# Editing a nanobody against the chaperone DnaJ

The starting design is a 114-residue nanobody set against a largely helical surface of the molecular chaperone DnaJ from Opitutae. The target sequence may represent just one domain.

Target: MKKSEIFLPKVEAAPDNRLFRFSLGQALYEEGATAAAIPHLQQCAESRADWMLPRILLGKAYLQTGQAPKAKPILEAALALAIEQHHDDPAAELKDILDELS

Starting nanobody: QVQLQESGGGLVQAGGSLRLSCAASGSIFIFFMIGWYRQAPGKQREFVAISYGDEVGSAGSVKGRFTISRDNAKNTVYLQMNSLEPEDTAVYYCNVDSFPTSYWGQGTQVTVSA

A model of the two together, with the target as the first chain:
Amino acid sequence: MKKSEIFLPKVEAAPDNRLFRFSLGQALYEEGATAAAIPHLQQCAESRADWMLPRILLGKAYLQTGQAPKAKPILEAALALAIEQHHDDPAAELKDILDELS
Amino acid sequence: QVQLQESGGGLVQAGGSLRLSCAASGSIFIFFMIGWYRQAPGKQREFVAISYGDEVGSAGSVKGRFTISRDNAKNTVYLQMNSLEPEDTAVYYCNVDSFPTSYWGQGTQVTVSA
């Protein structure tokens, strides 16, 4: 059973649970349903300012759907969070991604 | 890089309790998505519980019986398992969602006898 099939009914039953919504958005992104992932990842990022992972995936989803101008500021915010929160591996990967956009 | 070590599994009678621990060797503070999954013999790995900061969520099959919690000072996440049933028998895995990849522990066996 795909991860998105596990979390979709959980999001439907508890639409305000941010963790289920993120798990759905992440699953859709990983499964290649990138455009479908965006509204879920965006809702997560908007709901909590200190949440790095939705910003990373949202930014990457914008890149994959040809929306680089939207992706860049979100990825920059994700990098700032990664540094502040001491997420070394995400920070290194985000630096590489942002270098490729410049 | 995050390394995860589960502990606390074992054999327990139905109706009993166990507390699983997942110790992390990196930053697992309130900024990591941390969860528990389980895999019974012959079944697919299934979701049990997830946490981020002070927020939690659990599978319907364990709601009210299992509680996920964290101790940020010890870099440890717990799964308190009450009212255990034989169908809870599985290997329990700790998971940290991250980027570019997620991290998994080695798993700890929980066996619930009738």
């Amino acid at each position: 059973m795909k991860k998105s099939e596990i979390f979709l009914p959980k999001v439907e039953a508890a639409p305000d649970n941010r963790l289920f919504r993120f798990s759905l958005g992440q699953a859709l992104y990983e499964e290649g349903a990138t455009a479908a992932a965006i509204p879920h990842l965006q809702q997560c990022a908007e709901s909590r300012a200190d949440w790095m992972l939705p910003r990373i995936l949202l930014g990457k989803a914008y890149l994959q759907t040809g929306q680089a101008p939207k992706a860049k500021p979100i990825l920059e915010a994700a990098l700032a969070l990664a540094i502040e929160q001491h997420h070394d591996d995400p920070a290194a990967e985000l630096k590489d991604i942002l270098d490729e956009l410049s | 890089q995050v390394q995860l070590q589960e502990s606390g599994g074992g054999l327990v009678q139905a109706g009993g309790s166990l507390r699983l621990s997942c110790a992390a060797s990196g930053s697992i503070f309130i900024f990591f998505m941390i969860g528990w999954y389980r895999q019974a013999p012959g079944k697919q790995r299934e979701f049990v519980a997830i946490s981020y900061g002070d927020e939690v969520g659990s599978a319907g099959s364990v709601k009210g019986r299992f509680t996920i919690s964290r101790d940020n000072a010890k870099n440890t996440v717990y799964l308190q398992m009450n009212s255990l049933e034989p169908e809870d028998t599985a290997v329990y895995y700790c998971n940290v969602d991250s980027f570019p990849t997620s991290y998994w522990g080695q798993g700890t066996q929980v066996t619930v006898s009738a």

Every structure and every effect on binding described here is computed, not measured. Residues are numbered sequentially along each chain, without an antibody numbering scheme.

Of the binder's three loops, CDR1 reaches the target's Phe22, Trp51 and His87, CDR2 lies over its Leu19 and pairs with Arg18 and Arg48, and CDR3 meets its Ile56, Lys60 and Glu93. The binder's framework adds Phe47, resting on the target's Phe7, Lys10 and Phe20.

Each mutant edits the binder and is compared with the template, the best design so far.

## Tryptophan in place of Tyr52, proline in place of Ser98

Tyr52 lies against the target's Leu19, Arg48 and Trp51 and hydrogen-bonds to its Asp50 backbone. Ser98 grazes the target's Leu53 and Pro90. How do a larger ring and a stiffer CDR3 fare?

Prediction: Binding is far weaker, and the template stays. No reliable pose emerges, so crowding by tryptophan and loop distortion by proline are only possibilities.

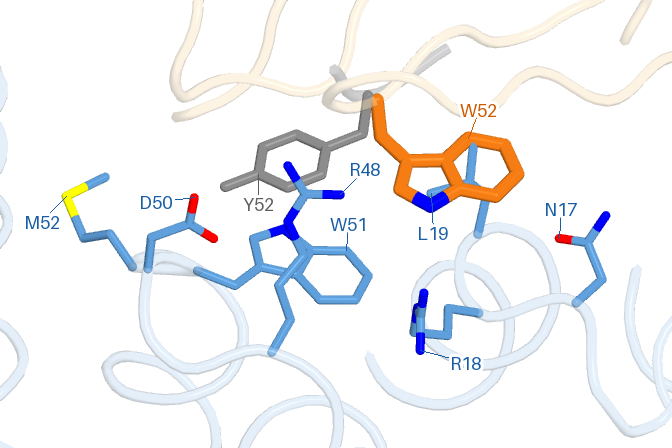
Tryptophan at 52, overlaid on the template's pose near the target's Leu19, Arg48 and Trp51, with the old side chain gray, the new orange and target residues blue. Dashes in these pictures mark polar contacts in a single prediction; the text goes by what most predictions agree on, which may be fewer bonds.

## Asparagine in place of Ser27, phenylalanine in place of Met33

Ser27 brushes the target's His86, while Met33 nestles against its Leu19, Phe22 and Trp51. What happens with a ring at 33?

Prediction: This mutant scores far below the template and is dropped. Its placement is uncertain, but a rigid ring may not fit where flexible methionine does.

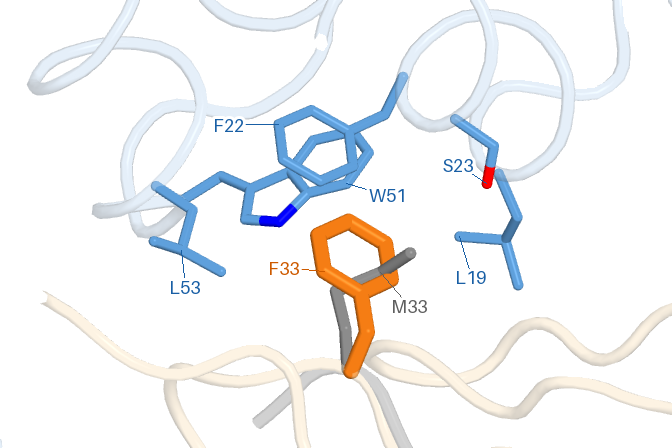
Phenylalanine at 33, overlaid on the template's pose near the target's Leu19, Phe22 and Trp51.

## Asparagine in place of Ser51, tyrosine in place of Phe99

Ser51 skims the target's Leu19, and Phe99 rests on its Ile56, Lys60 and Glu93. Does an added hydroxyl matter?

Prediction: Binding is about the same, so the template stays. Tyr99 hydrogen-bonds to the target's Lys60 and Glu93, and Asn51 remains peripheral. Contacts lost elsewhere, including binder Met33 with the target's Trp51, may offset the new bonds.

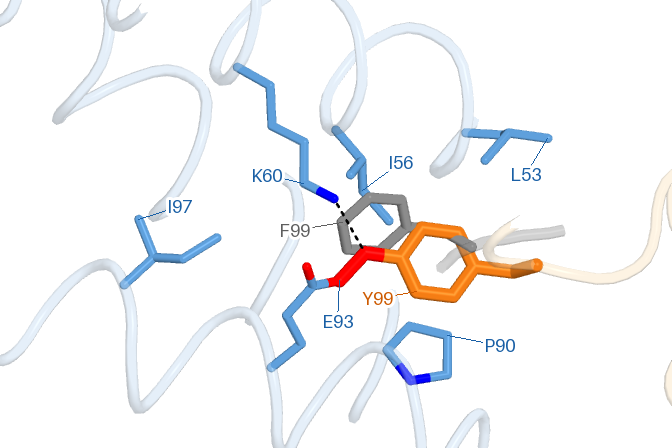
Tyrosine at 99 beside the target's Ile56, Lys60 and Glu93.

## Tyrosine in place of Phe99, arginine in place of Pro100

Phe99 still sits on the target's Ile56, Lys60 and Glu93, and Pro100 just reaches its Asp89. What does a positive charge do here?

Prediction: Binding is stronger, and this mutant becomes the template. Arg100 forms a salt bridge with the target's Glu93, while Tyr99 covers its Leu53, Ile56, Pro90 and Glu93. Binder Phe31 settles onto the target's Met52, His87 and Pro90. The charge pairing plausibly helps, though arginine is never tested alone.

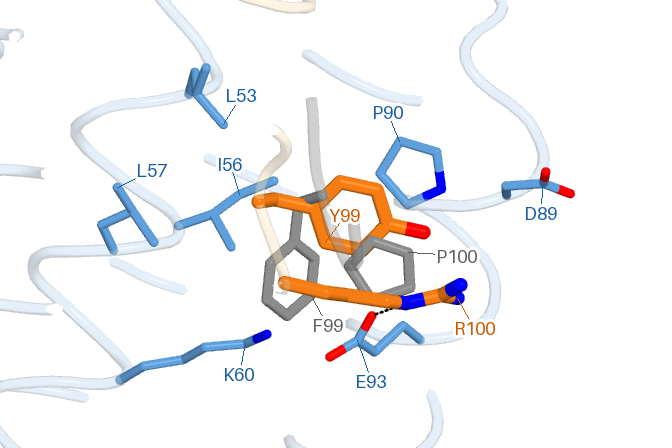
Tyrosine at 99 and arginine at 100 near the target's Ile56, Pro90 and Glu93.

## Tyrosine in place of Glu55, glycine in place of Ser58

Glu55 forms salt bridges with the target's Arg18 and Arg48, and Ser58 grazes its Phe20. How does CDR2 respond?

Prediction: The edits diminish binding greatly and are discarded. No dependable pose results. Losing an acid between two arginines is a likely cause, although glycine could also loosen the loop.

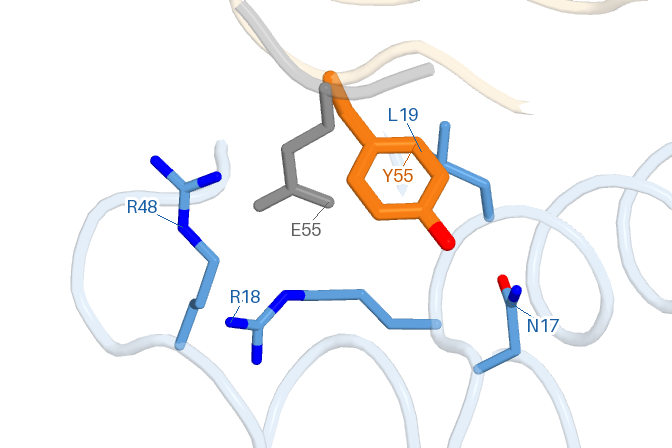
Tyrosine at 55, overlaid on the template's pose near the target's Arg18 and Arg48.

## Lysine in place of both Tyr99 and Arg100

Tyr99 covers the target's Leu53, Ile56 and Pro90, and Arg100 pairs with its Glu93. What do two lysines make of this site?

Prediction: Binding is far weaker, with no trustworthy pose, and the template stays. Lysine at 99 may be a poor match for a mostly nonpolar patch bordered by the target's own Lys60.

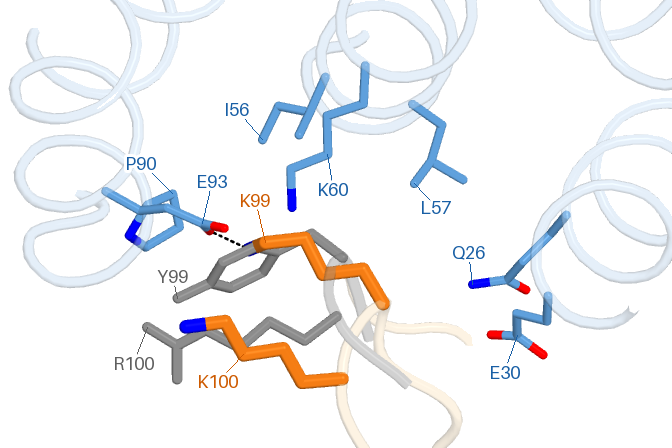
Lysines at 99 and 100, with the target's Ile56, Lys60 and Glu93.

## Tyrosine in place of Ser58, isoleucine in place of Tyr99

Ser58 brushes the target's Phe20, while Tyr99 spans its Leu53, Ile56, Pro90 and Glu93. What follows from adding one ring and removing another?

Prediction: The pair is harmful and is not kept. Ile99 retains only the target's Pro90, and Tyr58 gains no real hold on its Phe20. Reduced packing may contribute, but either edit could be responsible.

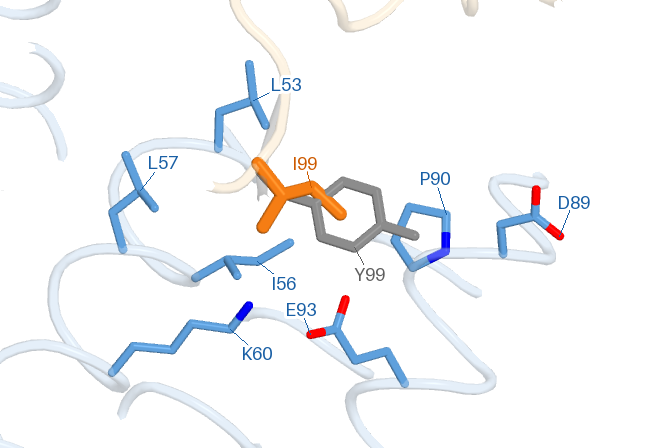
Isoleucine at 99 near the target's Leu53, Ile56 and Pro90.

## Serine in place of Ile30, glutamate in place of Gly53

Neither Ile30 nor Gly53 touches the target consistently. Can such positions affect binding?

Prediction: The edits boost binding, giving a new template. Glu53 forms a salt bridge with the target's Arg48, and Ser30 lightly meets its His87. Binder Tyr99 also gains a hydrogen bond to the target's Glu93. A second acid suits this arginine-bearing edge, though the credit cannot be divided.

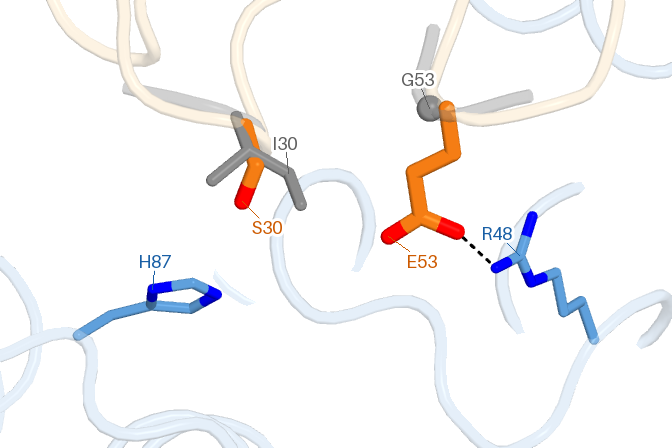
Glutamate at 53 and serine at 30, with the target's Arg48 and His87.

## Lysine in place of Ser51, asparagine in place of Asp97

Ser51 skims the target's Leu19. Asp97 pairs with the target's Lys3 and rests on its Gln26, but also lies near its like-charged Glu30. Which way does the balance tip?

Prediction: The mutant scores below the template and is set aside. Asn97 keeps only a hydrogen bond in place of the salt bridge, binder Asn95 loses its bond to the target's Lys3, and Lys51 finds no partner. The lost attraction may outweigh any relief from repulsion.

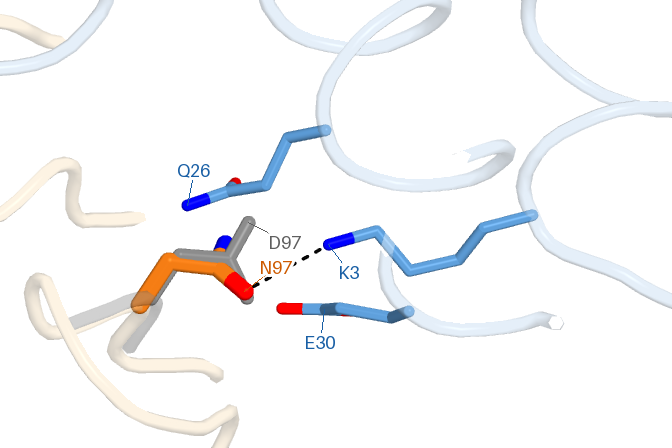
Asparagine at 97 among the target's Lys3, Gln26 and Glu30.

## Leucine in place of Tyr99, phenylalanine in place of Ser102

Tyr99 hydrogen-bonds to the target's Glu93 and covers the adjacent nonpolar patch. Ser102 hardly reaches the target's Lys3 and Glu30. How does a greasier CDR3 fare?

Prediction: Binding is weaker, so the template stays. Leu99 keeps the nonpolar contacts but loses the hydrogen bond. Phe102 presses against the target's Lys3, Gln26, Ala27 and Glu30, perhaps shielding charged groups from water without offering them partners.

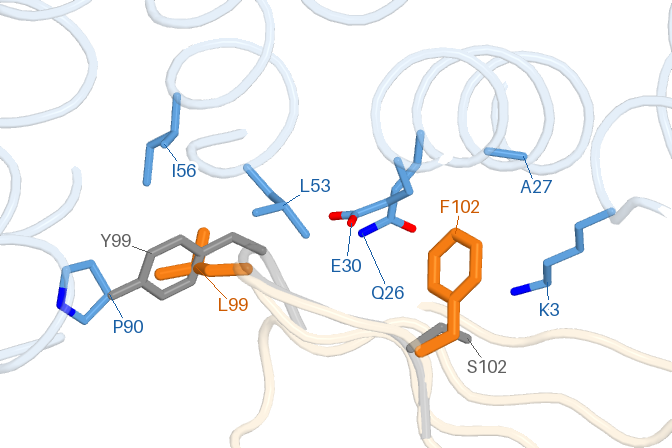
Leucine at 99 and phenylalanine at 102, with the target's Ile56, Pro90, Lys3 and Glu30.

## Leucine in place of Tyr99, lysine in place of Arg100

Tyr99 and Arg100 both bond to the target's Glu93. What happens when both change?

Prediction: The pair is harmless but brings no gain, and the template stays. Leu99 touches only the target's Pro90, and Lys100 has no lasting contact. The contacts do not explain this tolerance. It does suggest that Lys99 and Phe102 were the costlier edits in their earlier pairings.

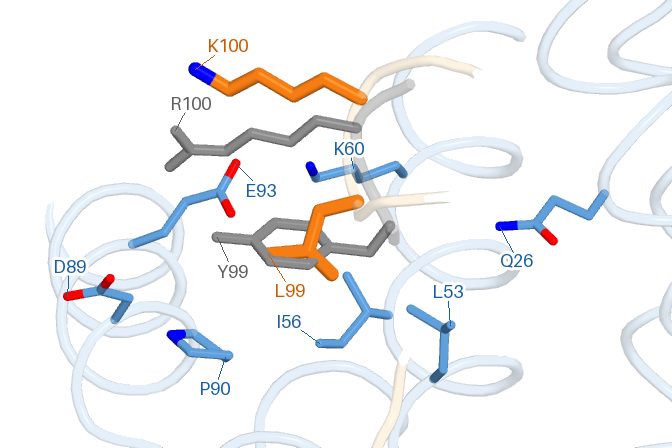
Leucine at 99 and lysine at 100 near the target's Pro90 and Glu93.

## Histidine in place of Glu53, asparagine in place of Thr101

Glu53 pairs with the target's Arg48, and Thr101 grazes its Glu30. How much rides on that salt bridge?

Prediction: Binding is essentially unchanged, and the edits are not kept. His53 only brushes the target's Arg48, while Asn101 stays marginal. The bridge seems dispensable, perhaps because binder Glu55 also serves this edge.

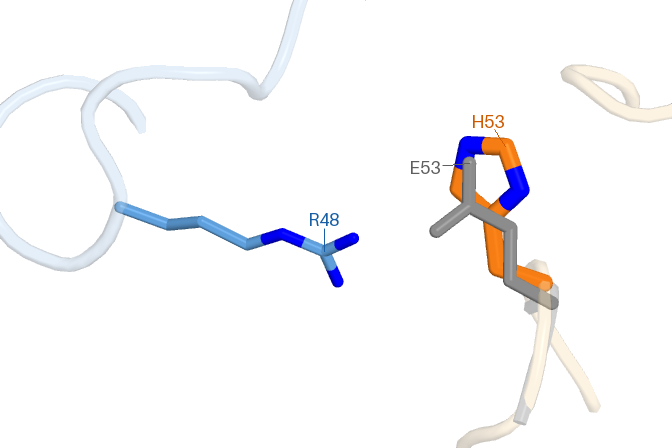
Histidine at 53 beside the target's Arg48.

## Proline in place of Val56, threonine in place of Tyr99

Val56 lightly touches the target's Leu19, while Tyr99 spreads over its Leu53, Ile56, Pro90 and Glu93. What do proline and a short polar side chain do?

Prediction: The mutant scores far below the template and is dropped. Thr99 still bonds to the target's Glu93 but leaves its Leu53 and Pro90, and Pro56 makes no steady contact. Binder Phe31 loses its whole patch, suggesting a disturbance beyond the edited sites.

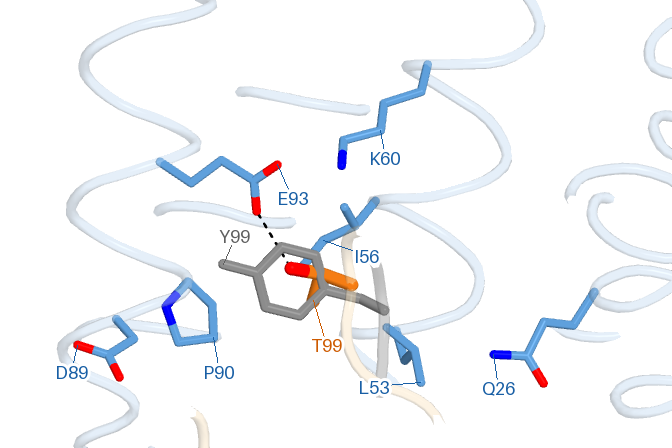
Threonine at 99 near the target's Ile56, Lys60 and Glu93.

## Phenylalanine in place of Ser51, serine in place of Thr101

Ser51 and Thr101 only graze the target, at its Leu19 and Glu30 respectively. Does their size matter?

Prediction: The edits diminish binding, and the template stays. Both new residues remain peripheral, but binder Glu55 loses its bridge to the target's Arg48. Bulk at 51 may shift CDR2, which would also fit the earlier result with lysine.

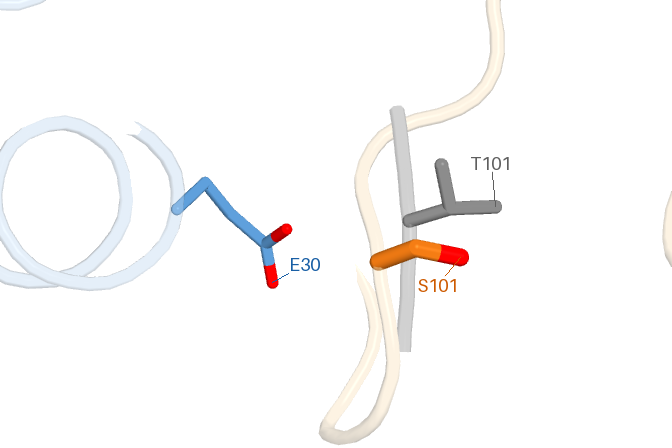
Serine at 101 beside the target's Glu30.

## Glutamine in place of both Met33 and Tyr52, threonine in place of Ser58

Met33 rests on the target's Leu19 and Phe22, Tyr52 now leans on and hydrogen-bonds to its Trp51, and Ser58 skims its Phe20. How do two amides fare here?

Prediction: Binding is stronger, and all three edits enter the template. Gln33 hydrogen-bonds to the target's Ser23, Gln52 lies against its Leu19 and Phe22, and Thr58 stands clear. Slender, flexible side chains may fit better here than the large rings tried earlier.

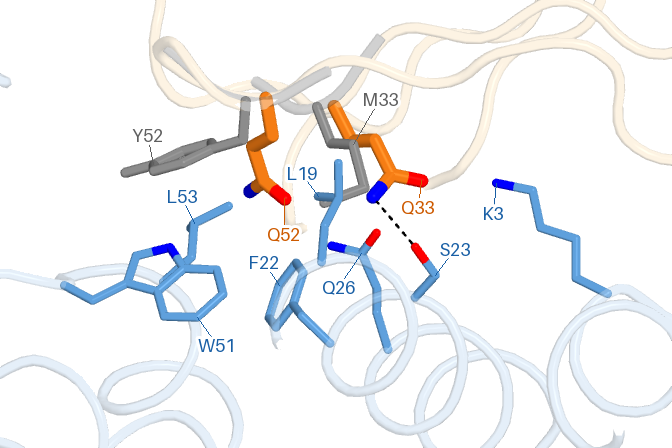
Glutamines at 33 and 52 near the target's Leu19, Phe22, Ser23 and Trp51.

## Serine in place of Ile28, alanine in place of Gly57

Ile28 makes no steady contact, and Gly57 just reaches the target's Leu19 and Phe20. What difference can a methyl group make?

Prediction: The pair is helpful and gives the next template. Ala57 sits against the target's Leu19 and Phe20, probably filling a small nonpolar gap, and binder Gln52 shifts to bond with the target's Trp51. Ser28 touches nothing, though an indirect contribution is possible.

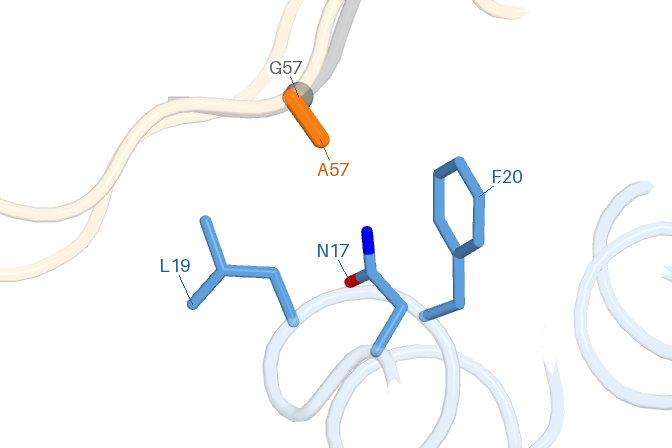
Alanine at 57 beside the target's Leu19 and Phe20.

## Leucine in place of Ile50 and of Asp97

Ile50 lies on the target's Phe7, Leu19 and Phe20. Asp97 pairs with the target's Lys3 and touches its Gln26. Does leucine suit these sites?

Prediction: Binding is weaker, so the template stays. Leu50 keeps the same partners, while Leu97 reaches the target's Phe22 but gives up the salt bridge. As with asparagine at 97, the missing charge is the likely cost.

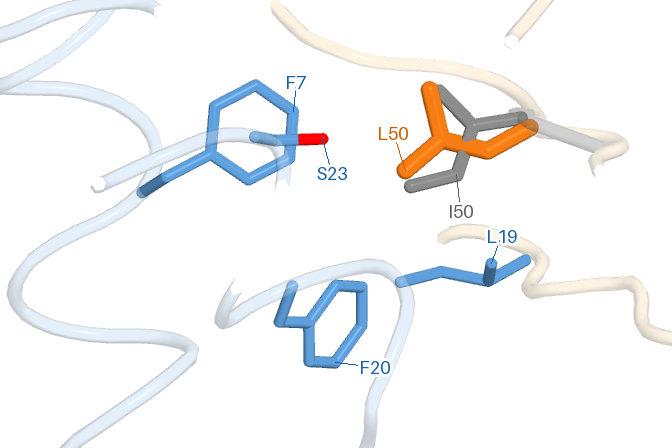
Leucine at 50 near the target's Phe7, Leu19 and Phe20.

## Tyrosine in place of Phe31, leucine in place of Ile50

Phe31 covers the target's Met52, His87 and Pro90, and Ile50 its Phe7, Leu19 and Phe20. How do close chemical relatives perform?

Prediction: The mutant scores level with the template and is not adopted. Both residues keep their partners, and Tyr31 adds the target's Leu53. Leucine's apparent tolerance at 50 further implicates the loss of Asp97 in the previous mutant.

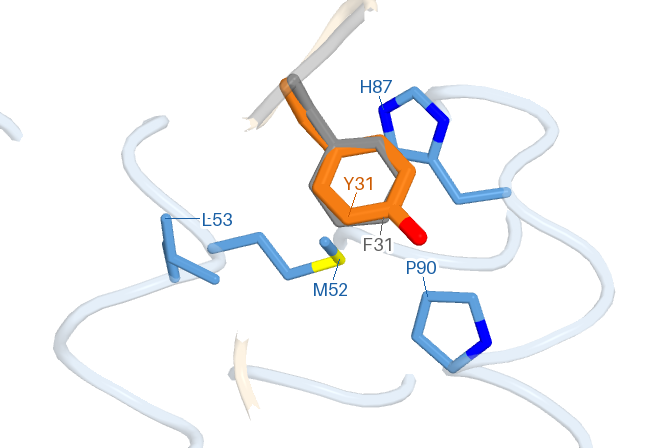
Tyrosine at 31 among the target's Met52, Leu53, His87 and Pro90.

## Tyrosine in place of Glu53, histidine in place of Ser102

Glu53 pairs with the target's Arg48, and Ser102 rests against its Glu30. What do rings do at these positions?

Prediction: Binding is far weaker, and the edits are discarded. Tyr53 lies against the target's Arg48 and Trp51, His102 stays on its Glu30, and binder Trp104 loses the target's Lys3. Since histidine at 53 was tolerated without the salt bridge, added bulk at either site is a likelier cause than lost charge.

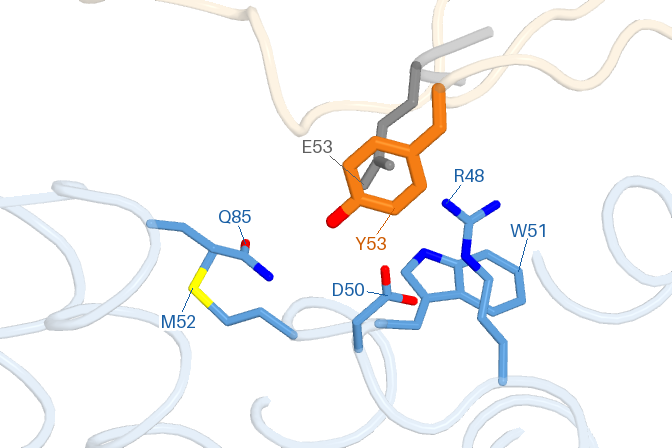
Tyrosine at 53 near the target's Arg48 and Trp51.

## What this target wants from a binder

The best design carries Ser28, Ser30, Gln33, Gln52, Glu53, Ala57, Thr58, Tyr99 and Arg100. Its predicted binding is far stronger than the starting design's, and its interface is modelled with confidence.

Final nanobody: QVQLQESGGGLVQAGGSLRLSCAASGSSFSFFQIGWYRQAPGKQREFVAISQEDEVATAGSVKGRFTISRDNAKNTVYLQMNSLEPEDTAVYYCNVDSYRTSYWGQGTQVTVSA

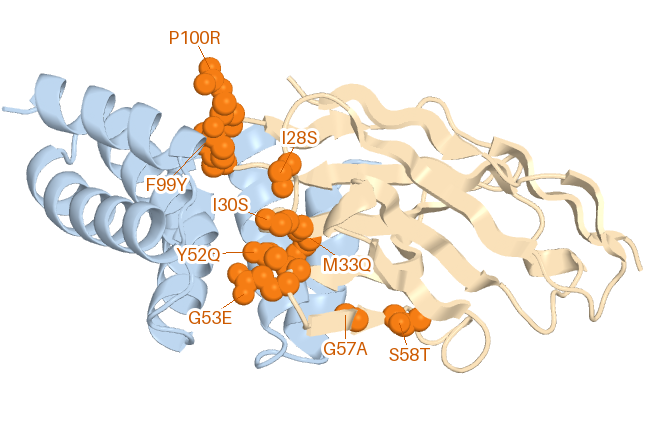
The final complex, with the target pale blue, the binder pale orange and changed side chains as orange spheres.

The predictions favor nonpolar cover for the target's Phe7, Leu19 and Phe20, supplied by binder Phe47, Ile50 and Ala57. They also favor an aromatic at 31, over the target's Met52, His87 and Pro90, and a sizeable uncharged residue at 99, preferably tyrosine, near its Ile56 and Pro90. Glutamines at 33 and 52 offer hydrogen bonds to the target's Ser23 and Trp51.

Around these patches, the predictions favor acids at binder 55 and 97, facing the target's Arg18 and Lys3. Binder Glu53 and Arg100 complement the target's Arg48 and Glu93, but appear replaceable.

The features to avoid, all inferred from combined edits, are large rings at binder 33 and 102, tryptophan at 52, tyrosine at 53, bulk at 51, proline at 56 or 98, lysine or threonine at 99, and removal of the acids at 55 and 97.